Side-chain replacements in a minibinder for a Myxococcota glycerol acyltransferase

The starting design was a 67-residue minibinder that laid its second and third helices, and the loop after them, against a mostly helical patch of a glycerol acyltransferase from Myxococcota.

Target sequence: MLTIPREPRPSLGAVRDALAALLEKRHEPARPDDLDARDPAFVSRVLPLLGLLYDDYFRCETELEEDIPEGPFLAVANHNAMTGTPDMFCHMVAYWRRYGTTRPAYGLMHDVPFHFPYAGAWLNAGGAIAASPDNARRALDRGAAVLVFPGGDMDACKPTRAQYTIRFGGRRGFVRAAIRAQVPIVPVVSVGAHQSLYIATDGRDIAERLRLPELLRSNVAPIGFALPWGLILGVPLPHLPPPVKVHTRILRQIELDLPPEAADAPGIVEEVFQRVVGVMQAALDDLRRQGRHGLFPRREMGIRALGAAPRGR

Starting binder sequence: MRDYYIDKYNYFVNEVPPENALKVLVELLDEAIEYSDKYAEGEEDRFLTVIYLISLLAYYAVFKDPR

Computed backbone of the complex, before any changes:
Amino acid sequence: MLTIPREPRPSLGAVRDALAALLEKRHEPARPDDLDARDPAFVSRVLPLLGLLYDDYFRCETELEEDIPEGPFLAVANHNAMTGTPDMFCHMVAYWRRYGTTRPAYGLMHDVPFHFPYAGAWLNAGGAIAASPDNARRALDRGAAVLVFPGGDMDACKPTRAQYTIRFGGRRGFVRAAIRAQVPIVPVVSVGAHQSLYIATDGRDIAERLRLPELLRSNVAPIGFALPWGLILGVPLPHLPPPVKVHTRILRQIELDLPPEAADAPGIVEEVFQRVVGVMQAALDDLRRQGRHGLFPRREMGIRALGAAPRGR
Amino acid sequence: MRDYYIDKYNYFVNEVPPENALKVLVELLDEAIEYSDKYAEGEEDRFLTVIYLISLLAYYAVFKDPR
């Protein structure tokens, strides 16, 4: 198992430069379909500040079963929380730390965050692009890694009691995309972020009774609790998640060894889908058993072999 | 150090109009680093400086940026 090492806290000079980079880019328009909006120099300047959140706030642990493929691949991840997306953030920092900022990588994302002031340009510069089959294909054709969350809002907004269940639903498009593009699938599994927000219900009945689809263009009204705000009623507002510990495992690639025409065979697509979900669910169950995530992570009880005490932790 | 950053933050919030805010923000960022280089004692003081810098940027983004 390979790991992403922690890094020392950045100098104040590096923090100042990261803030300058954020300011310099603050008013650039987001270009959600433009693959050339990715800006490795910007990412390199802000990465020391982002590393502070990765190492000290989320205390992320990222492990790999093997190094990622050298060519293009489709990274397929479960989505842990609807707010703040600590999982996506931690995946990108881990990638940039291990492979650098110049190696092409894109993340498929919902359109809405591109409209947030400042954040749209920053996300674009980091490689976020609008989720579409065309954008995914174009990025893979450039030899890039492409990160997708097939479960979308279903996976992100699931009740907290379901935090250890992958919910991709009927969304098999990522399988067809990987087959057509002739790229391997790299599963990415993370836990912990769902504990940043307790979701009791998605609130569909409440949303309909309050006419939220007509008034706010929302078909859901989740009810939950988040620190420091307390009760959260329905509207997905930006918030700072509490410092939950995120634990991520990047699994060994799945080489499909199928002709491109197999994307048109529903039985083959289903078999690949079930294989991907199966290995991801097994890894999620293992991360759950370790319990080194969330608001109250277990200490490494491997102090557990007395000679293997967690030295330097 | 805390009182110094609170005073500077309150100055930025209460006394700096939006048309001057970017210039003053950049000056405050640089002043804080120089101040921290002179007076910070250990990592807690340095982290306090980071919190102050982020807080200034956040306030500017929400309330002072004319865009």

All structures and binding changes here were computed, not measured.

The binder's third helix covered a run of nonpolar target residues, including Leu12, Val15, Leu19, Leu23 and Leu49. Binder Asp30 formed a salt bridge with target Arg16, while binder Asp65 formed another with target Arg26 and hydrogen-bonded to the target's His27 and Tyr118. Each design was compared with the running best, initially this one.

The first design combined T49R and Y60F, and the prediction, in short, was far worse. Binder Thr49 had rested on target Leu12, and binder Tyr60 on target Leu23. The variant could not be placed reliably, so its contacts were unknown. A long, charged arginine may have suited Leu12 poorly, but the pair did not isolate either replacement.

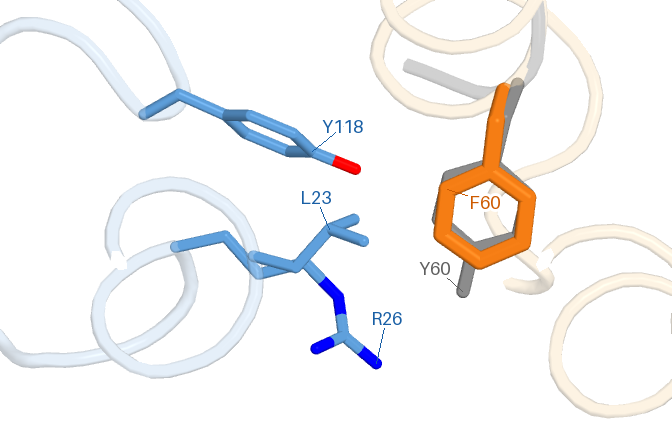
Y60F, overlaid on the starting pose near target Leu23, Arg26 and Tyr118, with the old side chain gray, the new one orange and target residues blue. Only one of the repeated predictions is pictured each time, with dashes for its possible hydrogen bonds; some don't hold up in repeat predictions, and the text doesn't count them.

With D30N and I33Y, predicted binding was far weaker than in the running best. Binder Asp30 had paired with target Arg16, and binder Ile33 had nestled against that arginine and target Leu12. No dependable pose emerged. Asparagine removes the salt bridge's negative charge and tyrosine adds bulk, so either could have hurt.

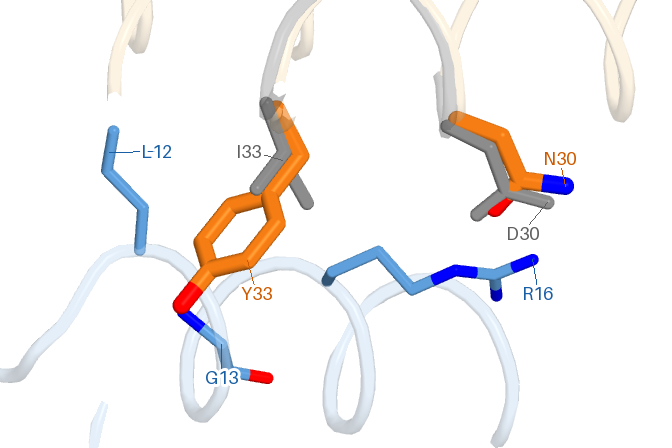
D30N and I33Y, overlaid on the starting pose near target Leu12, Gly13 and Arg16.

For Y60Q with R67H, the computed verdict was destabilizing for binding. Binder Tyr60 had touched target Leu23, and binder Arg67 target His27, but the new arrangement was uncertain. Losing an aromatic ring beside a leucine was one plausible cost.

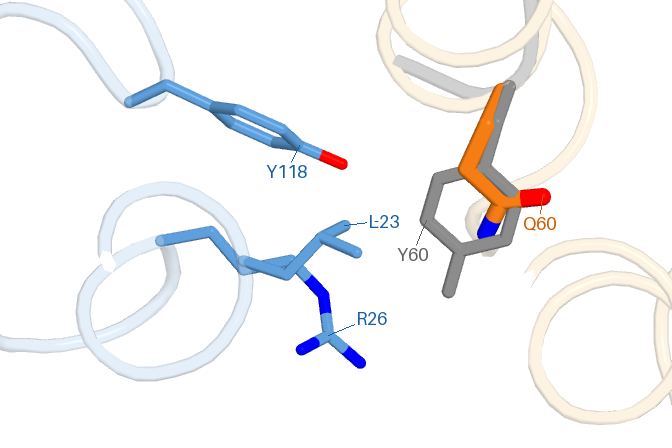
Y60Q, overlaid on the starting pose near target Leu23, Arg26 and Tyr118.

The binder with L57T was predicted to outbind the running best by a wide margin. Binder Leu57 had reached target Leu19, Leu22 and Leu23, and threonine kept Leu19 and Leu23. Binder Leu25 and Leu53 lost touch with target Leu23 and Leu19, respectively, while the backbone of binder Ala61 gained a hydrogen bond to target Tyr118. Perhaps the smaller side chain let the helix settle more favorably. L57T was carried forward.

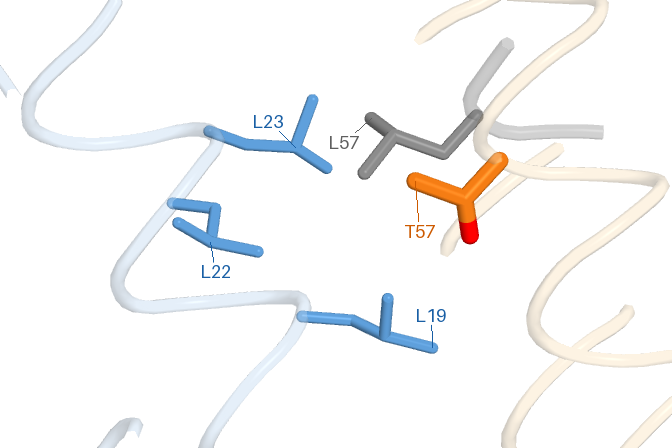
L57T with target Leu19, Leu22 and Leu23.

If I had to sum up the prediction for L22D in a word, it would be neutral. Binder Leu22 had only grazed target Leu23 and Arg26, and aspartate found no lasting partner. Binder Tyr60 lost a hydrogen bond it had been making to target Arg26, and binder Arg67 came near that like charge, apparently at little net cost. The replacement was not kept.

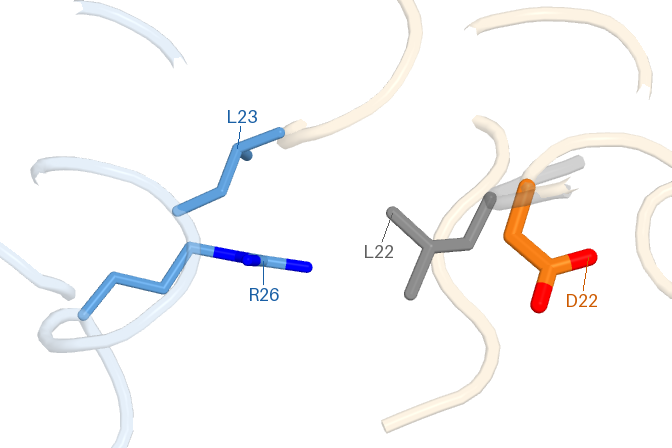
L22D with target Leu23 and Arg26.

In the design with E43Q and F47W, modelled binding was weaker. Binder position 43 brushed target Arg9 both before and after. Binder Phe47 leaned on Arg9 in the running best, whereas tryptophan only skimmed target Arg9, Leu52 and Asp56, and the binder shifted. Lost charge, added bulk or both could have been responsible.

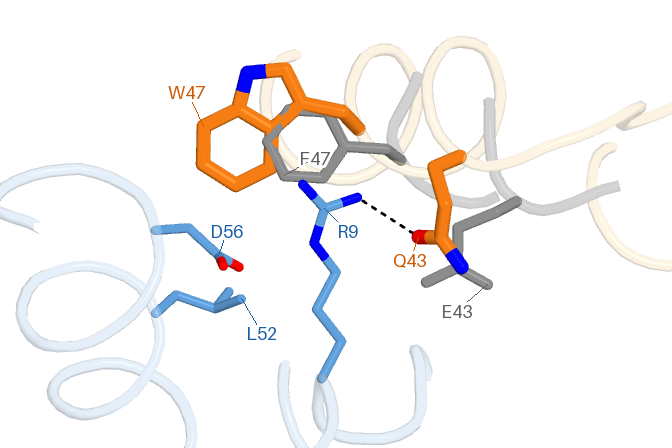
E43Q and F47W with target Arg9, Leu52 and Asp56.

Y60E was computed to be strongly destabilizing for binding. Binder Tyr60 had covered target Leu23 and hydrogen-bonded to target Arg26, and the variant had no trustworthy pose. Although glutamate can pair with arginine, it probably could not stand in for the ring's broad nonpolar face.

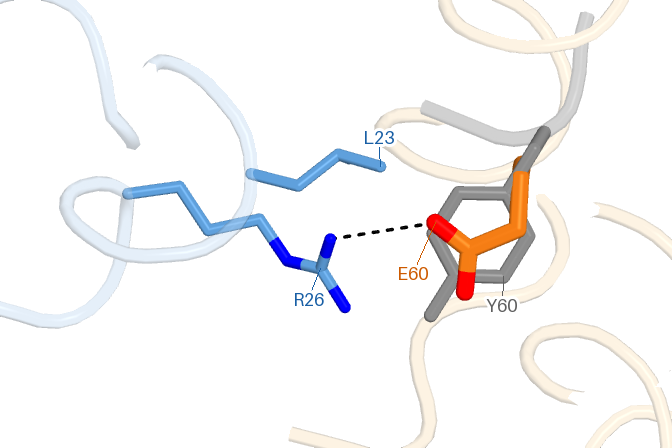
Y60E with target Leu23 and Arg26.

The binder with F47W alone roughly matched the running best in predicted binding and was not kept. The ring traded target Arg9 for Leu52 and Asp56. Binder Arg46 moved against the like-charged Arg9, and binder Val50 left target Val15. This suggested that the earlier pair had suffered from E43Q, alone or in combination with the tryptophan.

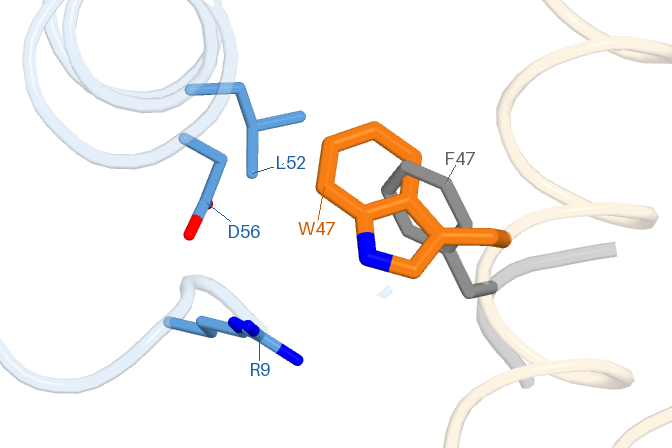
F47W with target Arg9, Leu52 and Asp56.

Summed up briefly, the prediction for A61W was much worse. Binder Ala61 had sat against target Tyr118 and hydrogen-bonded to it through the backbone. Tryptophan touched Tyr118 and reached target Trp122, but lacked that bond. Its large, rigid ring may have fitted awkwardly.

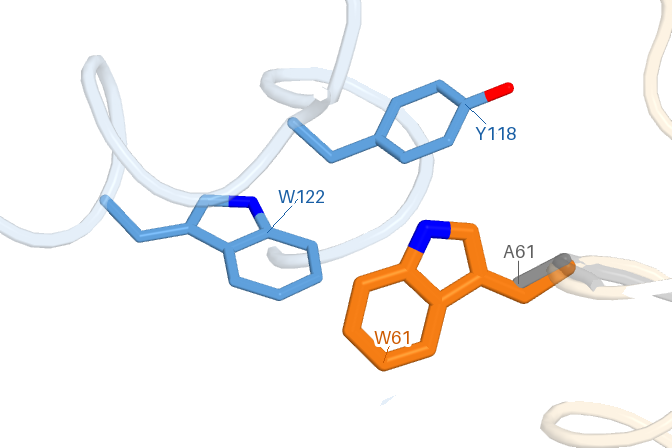
A61W with target Tyr118 and Trp122.

In the T49I variant, binding was expected to be far weaker. Threonine and isoleucine at this binder position both lay against target Leu12, so the contacts did not explain the drop. Alongside the design containing T49R, it hinted at a preference for threonine's small size or its hydroxyl.

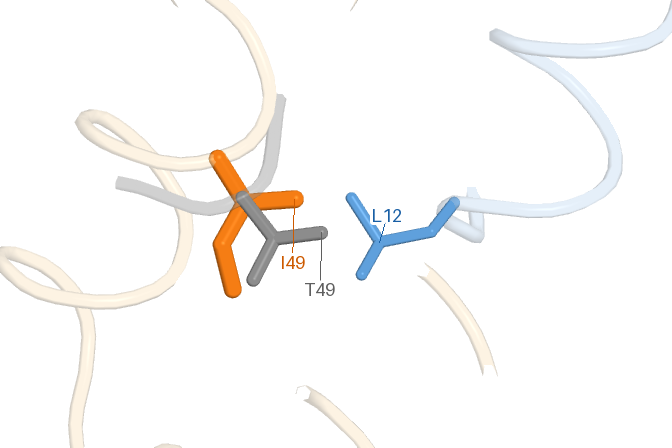
T49I with target Leu12.

For V26F with L29M, the predicted verdict was strongly stabilizing for binding. Binder Val26 had scarcely reached target Arg16, while phenylalanine spread across target Arg16, Ala20 and Leu23. Binder Met29 lay along Arg16, as leucine had. The wider nonpolar coverage may have outweighed the loss of hydrogen bonds from binder Tyr60 to target Arg26 and binder Ala61 to target Tyr118. Neither replacement was tried alone, and both were carried forward.

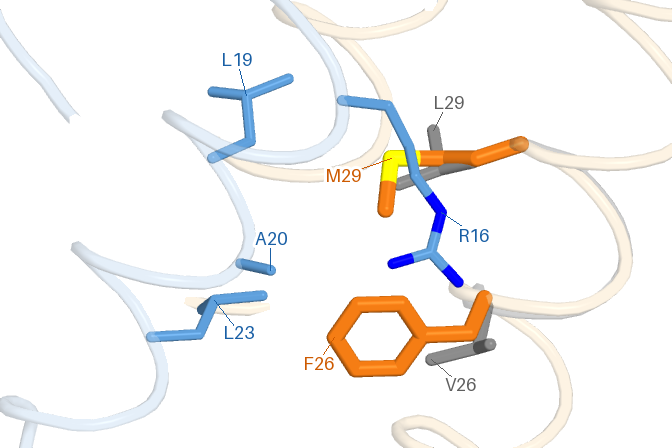
V26F and L29M with target Arg16, Leu19, Ala20 and Leu23.

The binder with R67K was predicted to do about as well as the running best. The replacement preserved the positive charge and moved the contact from target Pro117 to His27. The hydrogen bonds from binder Tyr60 and Ala61 returned, and binder Asp65 pressed against target Arg26, but these brought no clear benefit, and arginine stayed.

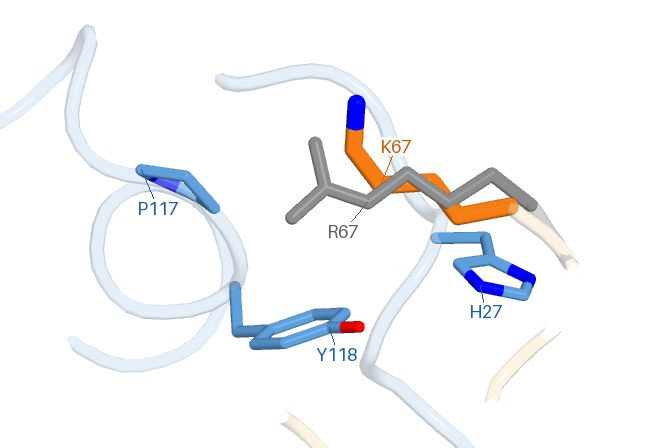
R67K with target His27, Pro117 and Tyr118.

In a word, the prediction for A61L was better. Where binder Ala61 had met only target Tyr118, leucine also reached target Leu23, Arg26 and Trp122, and regained the backbone hydrogen bond to Tyr118. Binder Leu25 returned to target Leu23, and binder Tyr60 both leaned on and hydrogen-bonded to target Arg26. Leucine seemed to fill a space that was too large for alanine and ill-shaped for tryptophan. It was carried forward.

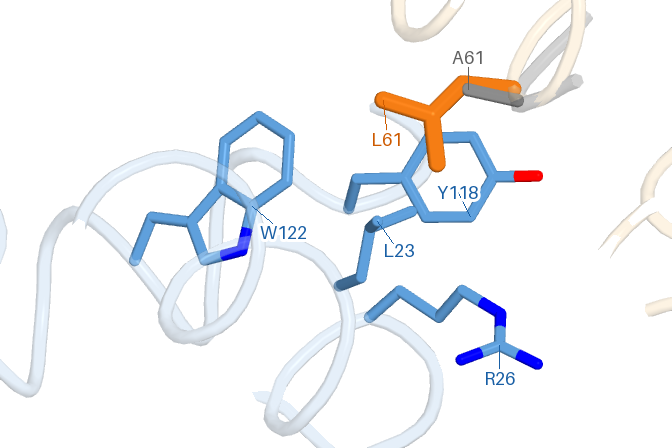
A61L with target Leu23, Arg26, Tyr118 and Trp122.

With E43D, computed binding was about as strong as in the running best, which kept its glutamate. Either acid on the binder made only glancing contact with target Arg9. Given the design containing E43Q, charge may have mattered more than length here, though the evidence was indirect.

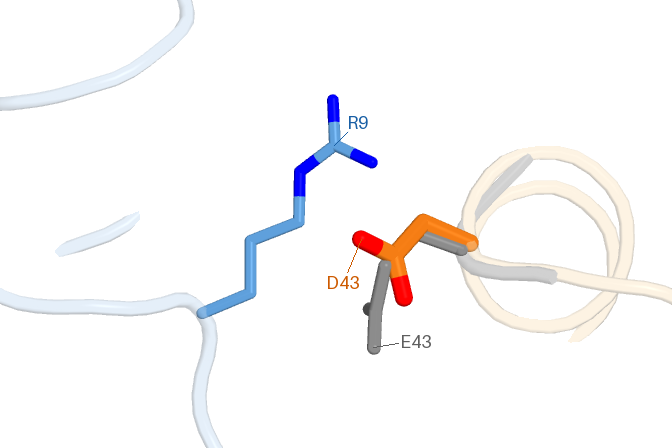
E43D with target Arg9.

For T57A with Y60F, the modelled verdict was neutral for binding, and neither was kept. Binder Ala57 held on to target Leu19 but lost Leu23. Binder Phe60 stayed against target Leu23 and Arg26 without tyrosine's hydrogen bond, and binder Asp65 added packing against Arg26. Unless the replacements offset each other, the ring at 60 mattered more than its hydroxyl, making T49R the likelier cause of the first design's drop.

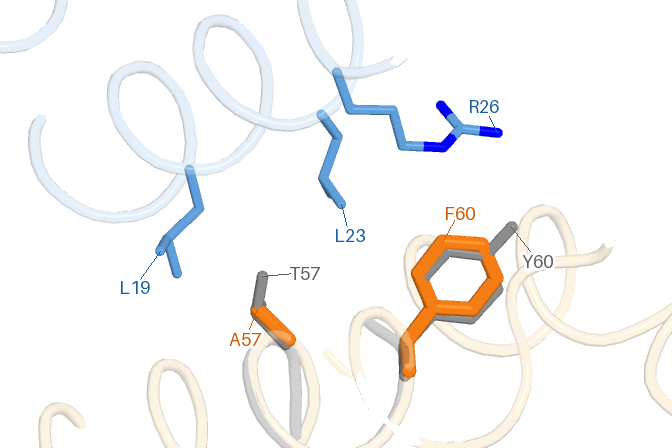
T57A and Y60F with target Leu19, Leu23 and Arg26.

The best design overall carried V26F, L29M, L57T and A61L. Its interface was modelled with confidence, and it was predicted to bind far better than the start.

Final binder sequence: MRDYYIDKYNYFVNEVPPENALKVLFELMDEAIEYSDKYAEGEEDRFLTVIYLISLTAYYLVFKDPR

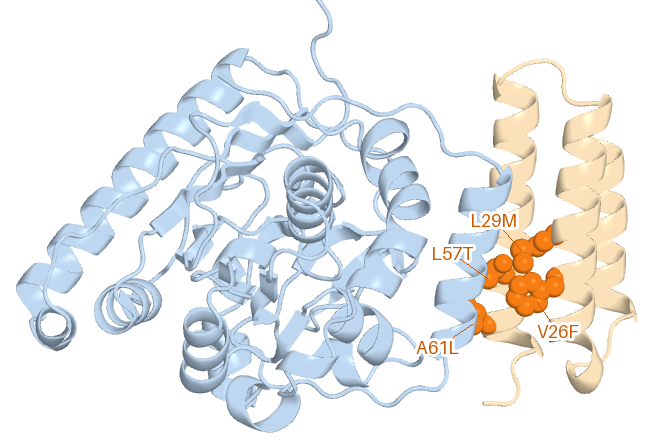
The final complex, with the target pale blue, the binder pale orange and the side chains changed by V26F, L29M, L57T and A61L as orange spheres.

Against this target, the predictions favored carefully sized side chains around target Leu19 and Leu23: a small residue such as threonine at binder position 57, an aromatic ring at 60, and leucine at 61 reaching toward target Tyr118 and Trp122. They also favored binder Phe26 and Met29 together along target Arg16. Binder Ile33 and Thr49 covered target Leu12, and binder Val50 and Ile54 met target Val15 and Leu49. Binder Asp30 and Asp65 supplied negative partners for target Arg16 and Arg26, although neither was tested in isolation.

The binder's peripheral positions, 22, 43, 47 and 67, each tolerated a replacement. The predictions argued against a larger residue at 49, glutamate in place of the ring at 60, tryptophan at 61, and changing Asp30 and Ile33 together to asparagine and tyrosine. Added bulk appeared to pay only where the target had room for it.